# Reading the Binding Surface of a DUF3168 Protein, One Mutation at a Time

The surface covered here joins three kinds of terrain: a helix edge with acidic residues, a set of strands rich in arginine, and a loop that presents a phenylalanine. It belongs to a DUF3168 domain-containing protein from Eggerthellaceae, and the binder is a nanobody, a single antibody domain that makes most of its contacts through three loops, CDR1, CDR2 and CDR3. All structures and binding outcomes below are computed, not measured.

Target sequence: MDARELRRLLLETGMEVHYGHFTGDHPMPYLTYREVGTRDMSADNRALVRTRRWDIDLYTRGKQPEASAKVEALLDAHGIRFSATEYEAADGAFLQTVYEVRLMA

Starting nanobody sequence: QVQLQESGGGLVQAGGSLRLSCAVSGITFSESTMYWYRQAPGKQRELVAIITSLGNTSYADSAKGRFTISRDNTKNTVYLQMDNLKPEDTAVYYCNAFRNYDEYWGQGTQVTVSS

The two are predicted to dock like this:
């Protein structure tokens, strides 16, 4: 799965989807996605599988289980494993849920 | 070194119940997403249930209403309560963890449901 396919996938949530870091005002909930690294998996002396590490960030005003459920159901439906960590903005203005994913190149 | 150790499998009659456990060490369990998979003889491994670090759960259609995934972060353990077991639930059940862009597997525990 490449970046274009990931974007198309995330757009199925009905949320705005933006690459990279948030700049400017965006209506919540919204998603961002960015690549954080590439990992090669080798057996013996040859690379067999290349994986790419992605962060998918969900921004919400307060706790919105419906929004996170949409993202998680979408990832599950496509066999994409993830871990999730929730961060609250220091001023309480939004909640950021970071989904760490690994995709096959 | 990450270790996932499943237990609680065995032989049970149809309609019975089992509770599987998976003890996890070597990673920060409270930040991991935990998965149960199963593989029946001659079939592909299939997802059964998911529980995220946030406590959200999801189930395969074959497990809905009969199986319950839960976690205890104080014991670094994930559970699968399996009720109303059927012969088609016979499989090796695997625990899987995902954290920090990596995944880890247990060795599996056998569940056998007799008619």
């Amino acid at each position: 799965m490449d970046a274009r396919e990931l974007r198309r996938l995330l757009l199925e949530t009905g949320m705005e989807v933006h690459y990279g870091h948030f700049t400017g005002d965006h209506p919540m909930p919204y998603l961002t996605y960015r690549e954080v690294g590439t990992r090669d998996m080798s057996a013996d002396n040859r690379a067999l599988v290349r994986t790419r590490r992605w962060d998918i960030d969900l921004y919400t005003r307060g706790k919105q289980p419906e929004a996170s459920a949409k993202v998680e159901a979408l990832l599950d439906a496509h066999g994409i494993r993830f871990s999730a960590t929730e961060y609250e903005a220091a001023d309480g203005a939004f909640l950021q849920t970071v989904y760490e994913v690994r995709l096959m190149a | 070194q990450v270790q996932l150790q499943e237990s609680g499998g065995g032989l049970v009659q149809a309609g019975g119940s089992l509770r599987l456990s998976c003890a996890v060490s070597g990673i920060t369990f409270s930040e991991s997403t935990m998965y149960w998979y199963r593989q029946a003889p001659g079939k592909q491994r299939e997802l059964v249930a998911i529980i995220t670090s946030l406590g959200n759960t999801s189930y395969a259609d074959s497990a809905k209403g009969r199986f319950t995934i839960s976690r205890d972060n104080t014991k670094n353990t994930v559970y699968l309560q399996m009720d109303n077991l059927k012969p088609e639930d016979t499989a090796v059940y695997y625990c899987n963890a995902f954290r920090n862009y990596d995944e880890y597997w247990g060795q599996g525990t056998q569940v056998t449901v007799s008619s």

Numbering runs sequentially along each chain, so it differs from the usual antibody schemes. On the target, Glu72 and Asp76 lie on the helix, Arg39, Arg53 and Arg102 on strands, and Arg81 and Phe82 in the loop. The nanobody's CDR1 and CDR2 meet the loop and helix, while CDR3 reaches across the arginine-rich strands.

Each round changes the parent, the best design so far. A variant becomes the new parent only if it is predicted to bind more tightly.

## D102M

Asp102 of the binder sits in CDR3, where its negative charge forms a salt bridge with the target's Arg39. The mutation puts methionine there, similar in reach but uncharged.

The variant is predicted to bind far more weakly. The model gives no dependable placement for Met102, so its contacts can't be read. The likely problem is the lost charge, since methionine cannot pair with an arginine.

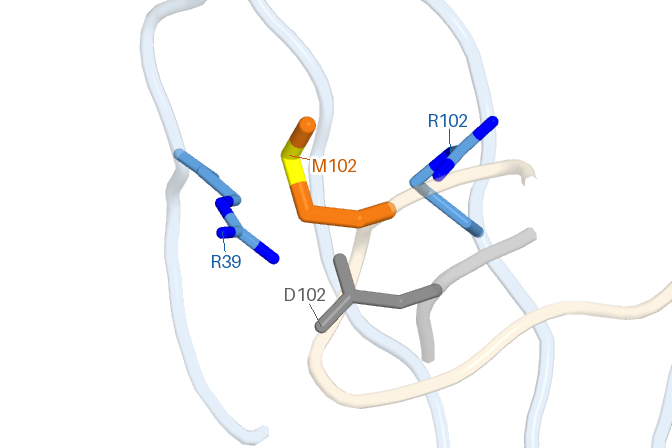
D102M laid onto the parent's pose, with the old side chain in gray, the new one in orange and target residues Arg39 and Arg102 in blue. These views use one predicted model apiece and draw its polar contacts as dashes; the text counts only contacts that most of the models share.

## T52F

Thr52, in CDR2, rests against the target's Phe82. Phenylalanine offers a much larger, aromatic surface at the same spot.

This mutation is predicted to diminish binding. Phe52 still meets Phe82, and elsewhere binder Ser58 gains a hydrogen bond to Asp76 and Arg99 a salt bridge with Glu100. In exchange, Asn56 loses its packing against Glu72, and Tyr101 loses its backbone hydrogen bond to Arg102. Perhaps the added bulk disturbs its surroundings more than the extra ring helps.

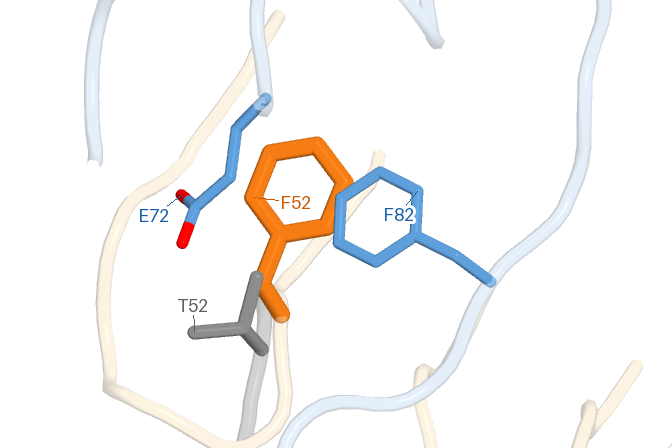
Close-up of T52F with target residues Glu72 and Phe82.

## Y35K

Tyr35, in CDR1, lies against the target's Arg81, and its side chain hydrogen-bonds to the backbone of Phe82. Lysine swaps the ring for a flexible, positively charged chain.

The modelled interaction gets much weaker, and no trustworthy position emerges for Lys35. A plausible reason is that lysine gives up the aromatic surface and brings a positive charge close to Arg81, which is also positive.

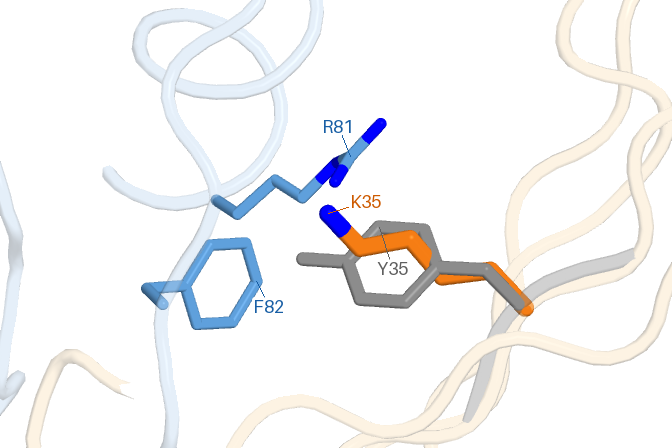
Y35K laid onto the parent's pose, with target residues Arg81 and Phe82.

## N56K, F98Y and N100I

Asn56, in CDR2, hydrogen-bonds to Glu72 and lies against it. In CDR3, Phe98 is buried among Arg81, Phe82, Ser83, Val101 and Arg102, and Asn100 uses its backbone to hydrogen-bond with Glu100. The mutations bring in a positive charge, a ring with an added hydroxyl and a greasy, branched side chain.

Together they are predicted to bind far more weakly, with none of the three new residues reliably placed. Lysine looks compatible with Glu72 on charge alone, so the contacts don't explain the drop or show which mutation drives it.

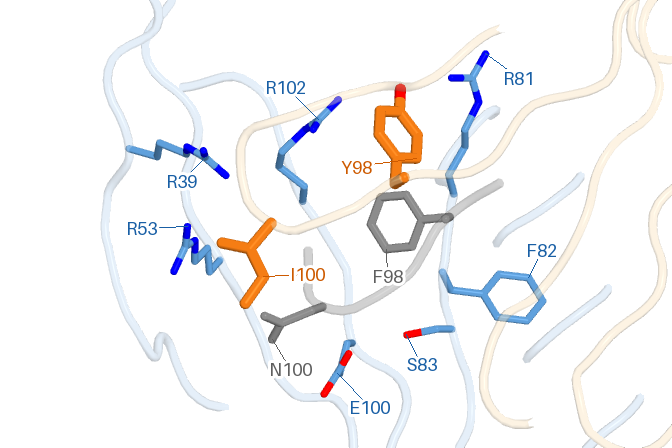
F98Y and N100I laid onto the parent's pose, with target residues Arg39, Arg53, Arg81, Phe82, Ser83, Glu100 and Arg102.

## R99N, Y101W and E103D

All three positions are in CDR3. Arg99 only grazes Ser83 and Glu100. Tyr101 is a hub: it nestles against Val36, Arg53 and Glu100, its side chain hydrogen-bonds to Asp55, and its backbone hydrogen-bonds to Arg102. Glu103 forms salt bridges with Arg81 and Arg102. The replacements are a neutral residue, a larger ring and a shorter acid.

The trio is predicted to diminish binding by a wide margin, and the new side chains can't be placed with confidence. Tryptophan lacks tyrosine's hydroxyl and aspartate is shorter than glutamate, so either could cost a contact, but the round cannot separate them.

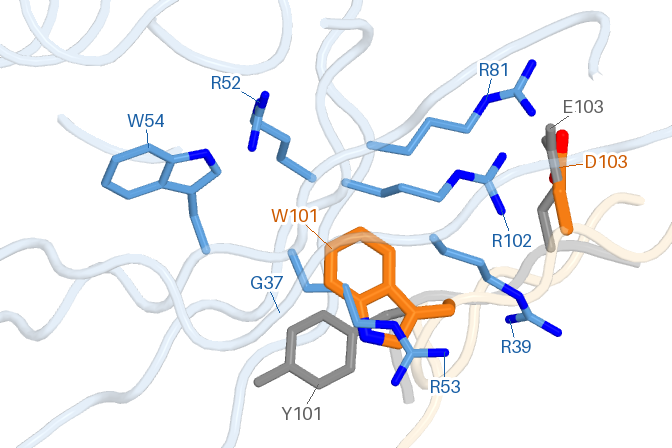
Y101W and E103D laid onto the parent's pose, with target residues Gly37, Arg39, Arg52, Arg53, Trp54, Arg81 and Arg102.

## D102E

Asp102, the CDR3 partner of Arg39, is changed again. Glutamate keeps the negative charge and adds a little length.

Predicted binding is essentially unchanged, so the parent keeps its aspartate. Glu102 forms its salt bridge with Arg102 of the target instead of Arg39. With several arginines nearby, it seems that the acid can change partners as long as the charge remains.

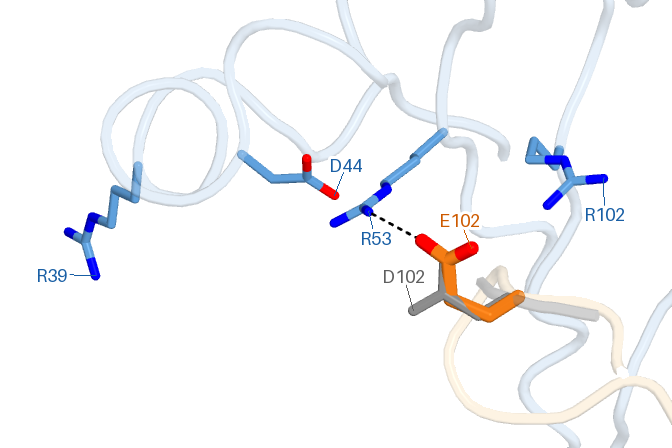
Close-up of D102E with target residues Arg39, Asp44, Arg53 and Arg102.

## Y101L

This round changes the CDR3 hub by itself. Leucine replaces Tyr101, which touches Val36, Arg53 and Glu100 and hydrogen-bonds to Asp55 and, through its backbone, to Arg102.

The variant is predicted to bind far more weakly, and Leu101 has no well-defined contacts. Leucine is greasy but has neither an aromatic ring nor a hydroxyl, so it probably cannot replace both the packing and the bond to Asp55.

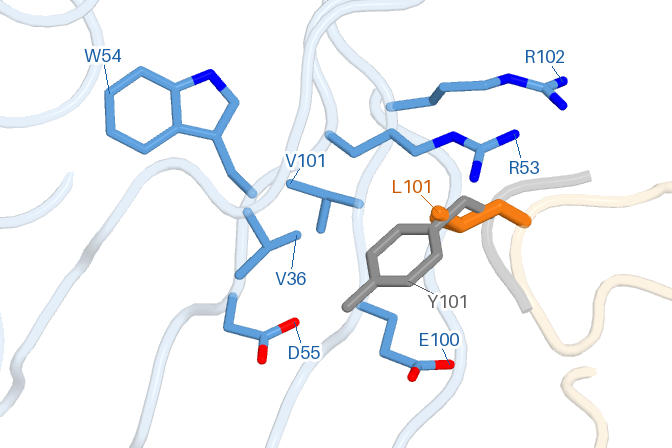
Close-up of Y101L with target residues Val36, Arg53, Trp54, Asp55, Glu100, Val101 and Arg102.

## L54T, N96G and Y101H

Leu54, in CDR2, rests on Ala84. Asn96, at the start of CDR3, makes only slight contact with Arg81. Tyr101 is the hub just described. The mutations supply a small polar residue, a glycine with no side chain and a smaller, polar ring.

The modelled interaction gets much weaker, and none of the replacements settles clearly. Histidine lacks the phenol group of Tyr101, a likely handicap, though the other two changes may share the blame.

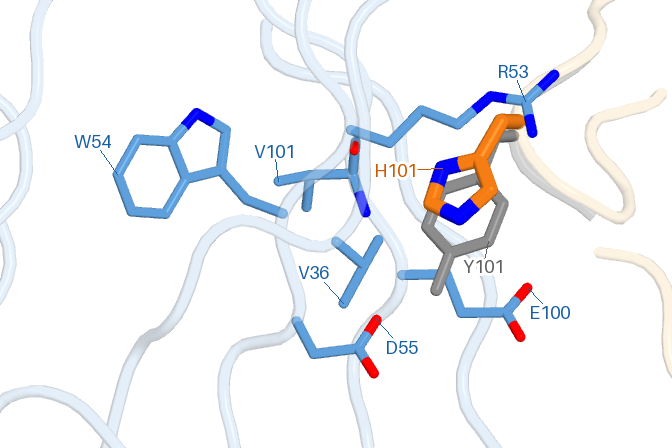
Y101H laid onto the parent's pose, with target residues Val36, Arg53, Trp54, Asp55, Glu100 and Val101.

## L54F, D102L and E103P

Leu54 touches Ala84 from CDR2, while the CDR3 acids Asp102 and Glu103 pair with Arg39 and with Arg81 and Arg102. Phenylalanine enlarges the first position, and leucine and proline remove both acids.

This combination is predicted to bind far more weakly, with no clear placement for the new residues. Losing two negative charges opposite three arginines is a reasonable explanation, although the effect of L54F stays hidden.

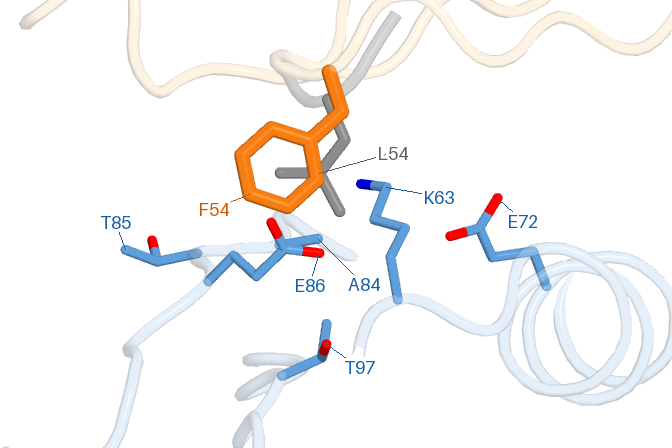
L54F laid onto the parent's pose, with target residues Lys63, Glu72, Ala84, Thr85, Glu86 and Thr97.

## S53G, F98W and D102Y

Ser53, in CDR2, hydrogen-bonds through its side chain to the backbone of Ala84. In CDR3, Phe98 fills its pocket around Arg81 and Phe82, and Asp102 pairs with Arg39. The mutations remove a side chain, enlarge a ring and replace an acid with a neutral aromatic.

Binding is predicted to fall sharply, and the contacts of all three newcomers remain unclear. Glycine cannot make the serine's side-chain bond and tyrosine lacks the acid's charge; either loss could contribute.

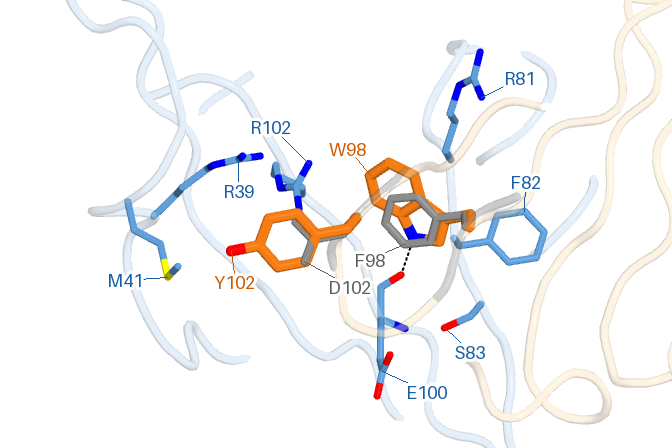
Close-up of F98W and D102Y with target residues Arg39, Met41, Arg81, Phe82, Ser83, Glu100 and Arg102.

## N96L

Asn96, at the start of CDR3, has only a light touch on Arg81. Leucine is similar in size but greasy.

Despite that modest contact, the variant is predicted to bind far more weakly, and Leu96 is not confidently positioned. Swapping a polar side chain for a greasy one beside a charged arginine may be unfavorable, but the contacts alone don't account for so large a drop.

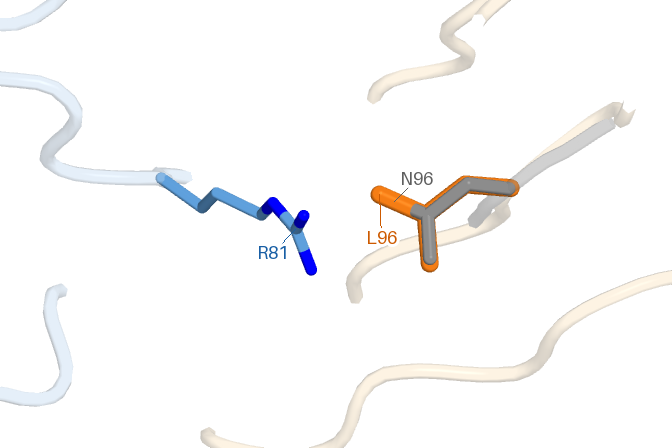
N96L laid onto the parent's pose, with target residue Arg81.

## Y35Q, L54I and N96D

Tyr35, in CDR1, lies against Arg81 and hydrogen-bonds to the backbone of Phe82. Leu54, in CDR2, touches Ala84, and Asn96, in CDR3, brushes Arg81. Glutamine removes a ring, isoleucine reshapes a greasy side chain, and aspartate adds a negative charge near an arginine.

The set is predicted to bind more weakly, with all three replacements uncertain in position. The loss of the tyrosine ring is one candidate cause. The new acid near Arg81, at least, does not rescue the combination.

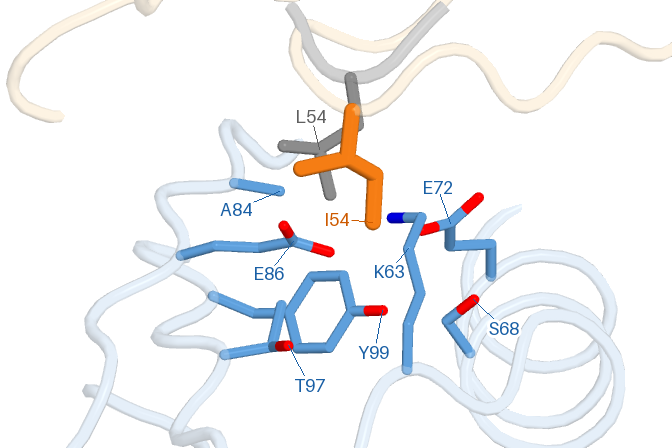
Close-up of L54I with target residues Lys63, Ser68, Glu72, Ala84, Glu86, Thr97 and Tyr99.

## D102Q

Asp102 of CDR3, still paired with Arg39 in the parent, becomes glutamine, which is polar but neutral.

The mutation is predicted to diminish binding by a large margin, and Gln102 has no reliable contacts. Polarity alone appears insufficient here: what glutamine lacks, and both aspartate and glutamate have, is negative charge.

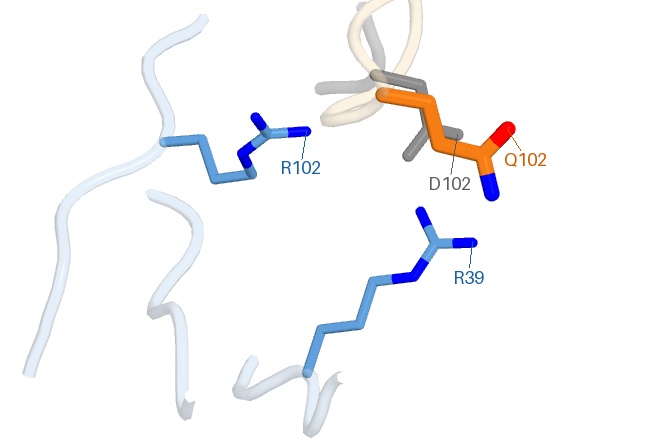
D102Q laid onto the parent's pose, with target residues Arg39 and Arg102.

## T33I

Thr33, in CDR1, uses its side chain to hydrogen-bond with the backbone of Phe82. Isoleucine keeps a branched shape but has no hydroxyl.

The modelled interaction gets far weaker, and Ile33 can't be placed dependably. The missing hydroxyl is the likely reason, because isoleucine's side chain cannot form a hydrogen bond.

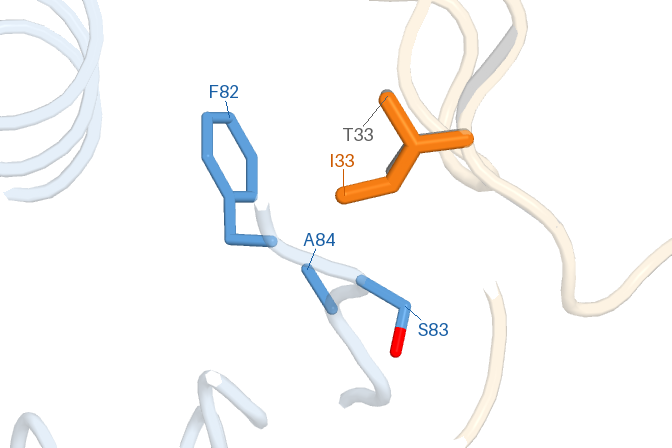
T33I laid onto the parent's pose, with target residues Phe82, Ser83 and Ala84.

## E31L, L54T and N56W

Glu31, in CDR1, makes slight contact with Ser83. In CDR2, Leu54 rests on Ala84, and Asn56 hydrogen-bonds to Glu72 and lies against it. The replacements are a greasy residue, a small polar one and a large aromatic.

This trio is predicted to bind far more tightly and becomes the new parent. Trp56 spreads over Ala69, Glu72, Ala73 and Asp76 on the helix, Thr54 hydrogen-bonds to Glu72, and Leu31 lightly reaches Ser83, Ala84 and Thr85. Thr52 also gains a hydrogen bond to Glu72, and Arg99 a salt bridge with Glu100. The broad tryptophan surface probably helps, but the three contributions are not separated.

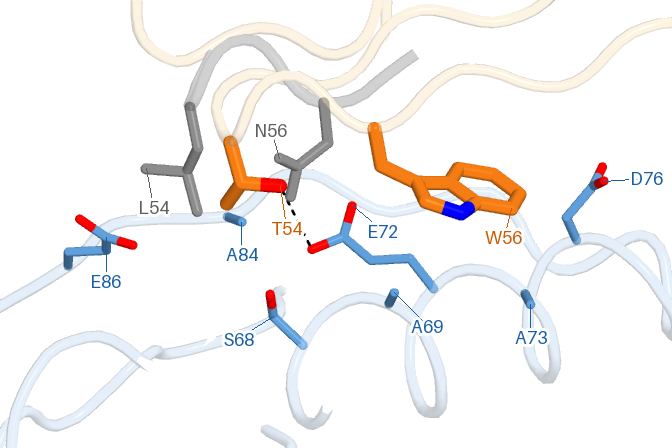
Close-up of N56W and L54T with target residues Ser68, Ala69, Glu72, Ala73, Asp76, Ala84 and Glu86.

## W56T, N96Y and Y101W

In the new parent, Trp56 of CDR2 covers the helix, Asn96 of CDR3 hydrogen-bonds to Arg81, and Tyr101 remains the CDR3 hub. The mutations shrink the first side chain and enlarge the other two.

The result is predicted to bind far more weakly, with no clear contacts for the new residues. Threonine offers much less surface to the helix and tryptophan lacks tyrosine's hydroxyl, so more than one loss may be at work.

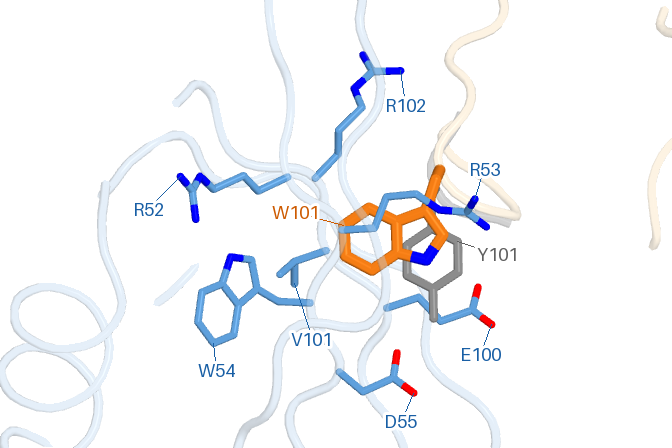
Y101W laid onto the parent's pose, with target residues Arg52, Arg53, Trp54, Asp55, Glu100, Val101 and Arg102.

## I50L

Ile50, in CDR2, lies against Asp76 on the helix. Leucine has the same size and greasiness but branches differently.

This small change is predicted to weaken binding. Leu50 still touches Asp76, yet Thr52 loses its hydrogen bond and packing with Glu72, and Thr54 loses its hydrogen bond to the same residue. The altered shape may shift the neighboring threonines.

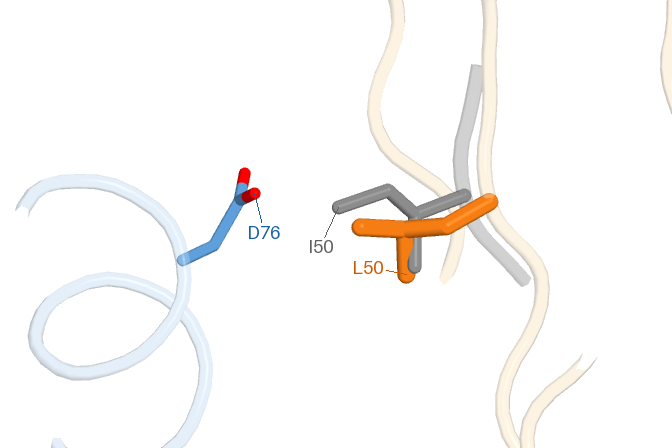
Close-up of I50L with target residue Asp76.

## L31K, T54R and W56S

Leu31, in CDR1, skims Ser83, Ala84 and Thr85. In CDR2, Thr54 hydrogen-bonds to Glu72, and Trp56 covers the helix. Two positive charges and a small serine replace them.

The variant is predicted to bind far more weakly, and the new side chains have no dependable positions. Losing the tryptophan's broad surface is a plausible cause. Any attraction between the new charges and the acidic helix evidently does not compensate.

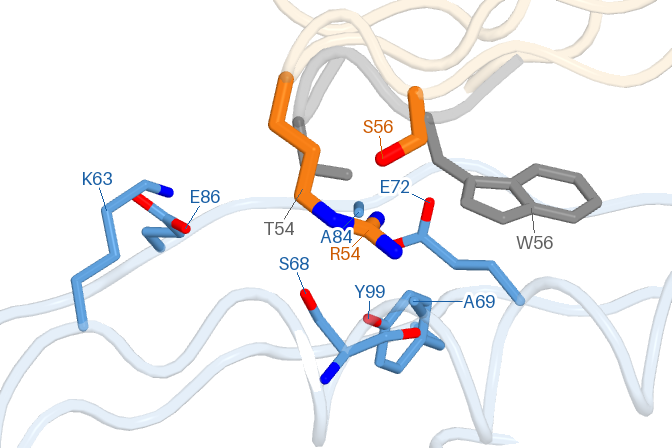
T54R and W56S laid onto the parent's pose, with target residues Lys63, Ser68, Ala69, Glu72, Ala84, Glu86 and Tyr99.

## T52S

Thr52, in CDR2, now hydrogen-bonds to Glu72 and lies against both Glu72 and Phe82. Serine keeps the hydroxyl and drops a methyl group.

The mutation is predicted to boost binding, and the variant becomes the parent. Ser52 keeps the hydrogen bond and its contact with Phe82 but gives up packing against Glu72. Binder residues Thr33 and Trp56 now also meet Phe82, perhaps because the smaller side chain leaves them room.

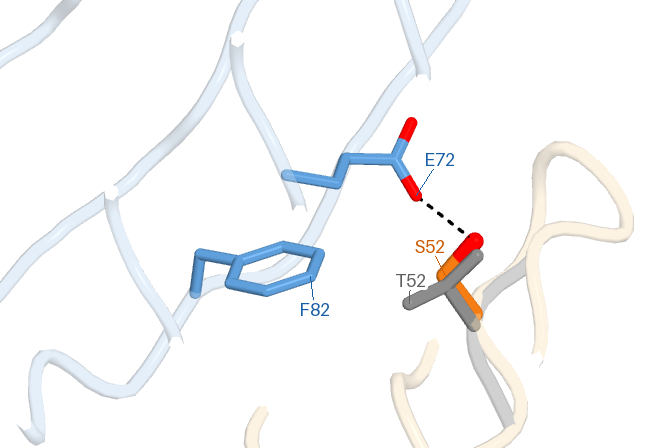
Close-up of T52S with target residues Glu72 and Phe82.

## The final design

The last parent is the best design overall. It carries E31L, T52S, L54T and N56W, and is predicted to bind far more tightly than the starting nanobody.

Final nanobody sequence: QVQLQESGGGLVQAGGSLRLSCAVSGITFSLSTMYWYRQAPGKQRELVAIISSTGWTSYADSAKGRFTISRDNTKNTVYLQMDNLKPEDTAVYYCNAFRNYDEYWGQGTQVTVSS

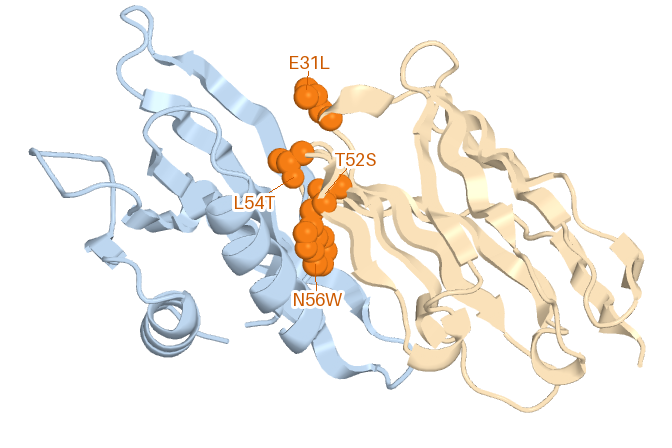
The whole final complex, with the target in pale blue, the binder in pale orange and the side chains that differ from the start as orange spheres.

## What this target wants from a binder

Opposite the arginines, the predictions favor negative charge. At position 102, aspartate and glutamate perform alike, while neutral methionine and glutamine are each far weaker. Glu103 also pairs with arginines, but it was changed only alongside other residues, so its own weight is uncertain.

Tyr101 is best kept: leucine alone is costly, and tryptophan and histidine appear only in weaker combinations. Around the loop, the predictions favor an aromatic at 35, not lysine, and a hydroxyl at 33, not isoleucine. Asn96 tolerates leucine poorly, for reasons the contacts leave open. Phe98 is well buried, but was tested only in groups.

Facing the helix, position 56 appears to suit a broad aromatic, although tryptophan arrived with two other mutations and was removed only in company. Position 52 favors a small side chain with a hydroxyl, serine over threonine, while phenylalanine weakened the earlier parent. Isoleucine is preferred to leucine at 50. Threonine at 54 appears in both a much weaker and a much stronger trio, so its value depends on context or remains hidden.

The main things to avoid are neutralizing the acid at 102, placing positive charge beside Arg81, and trading away side chains that both pack and hydrogen-bond.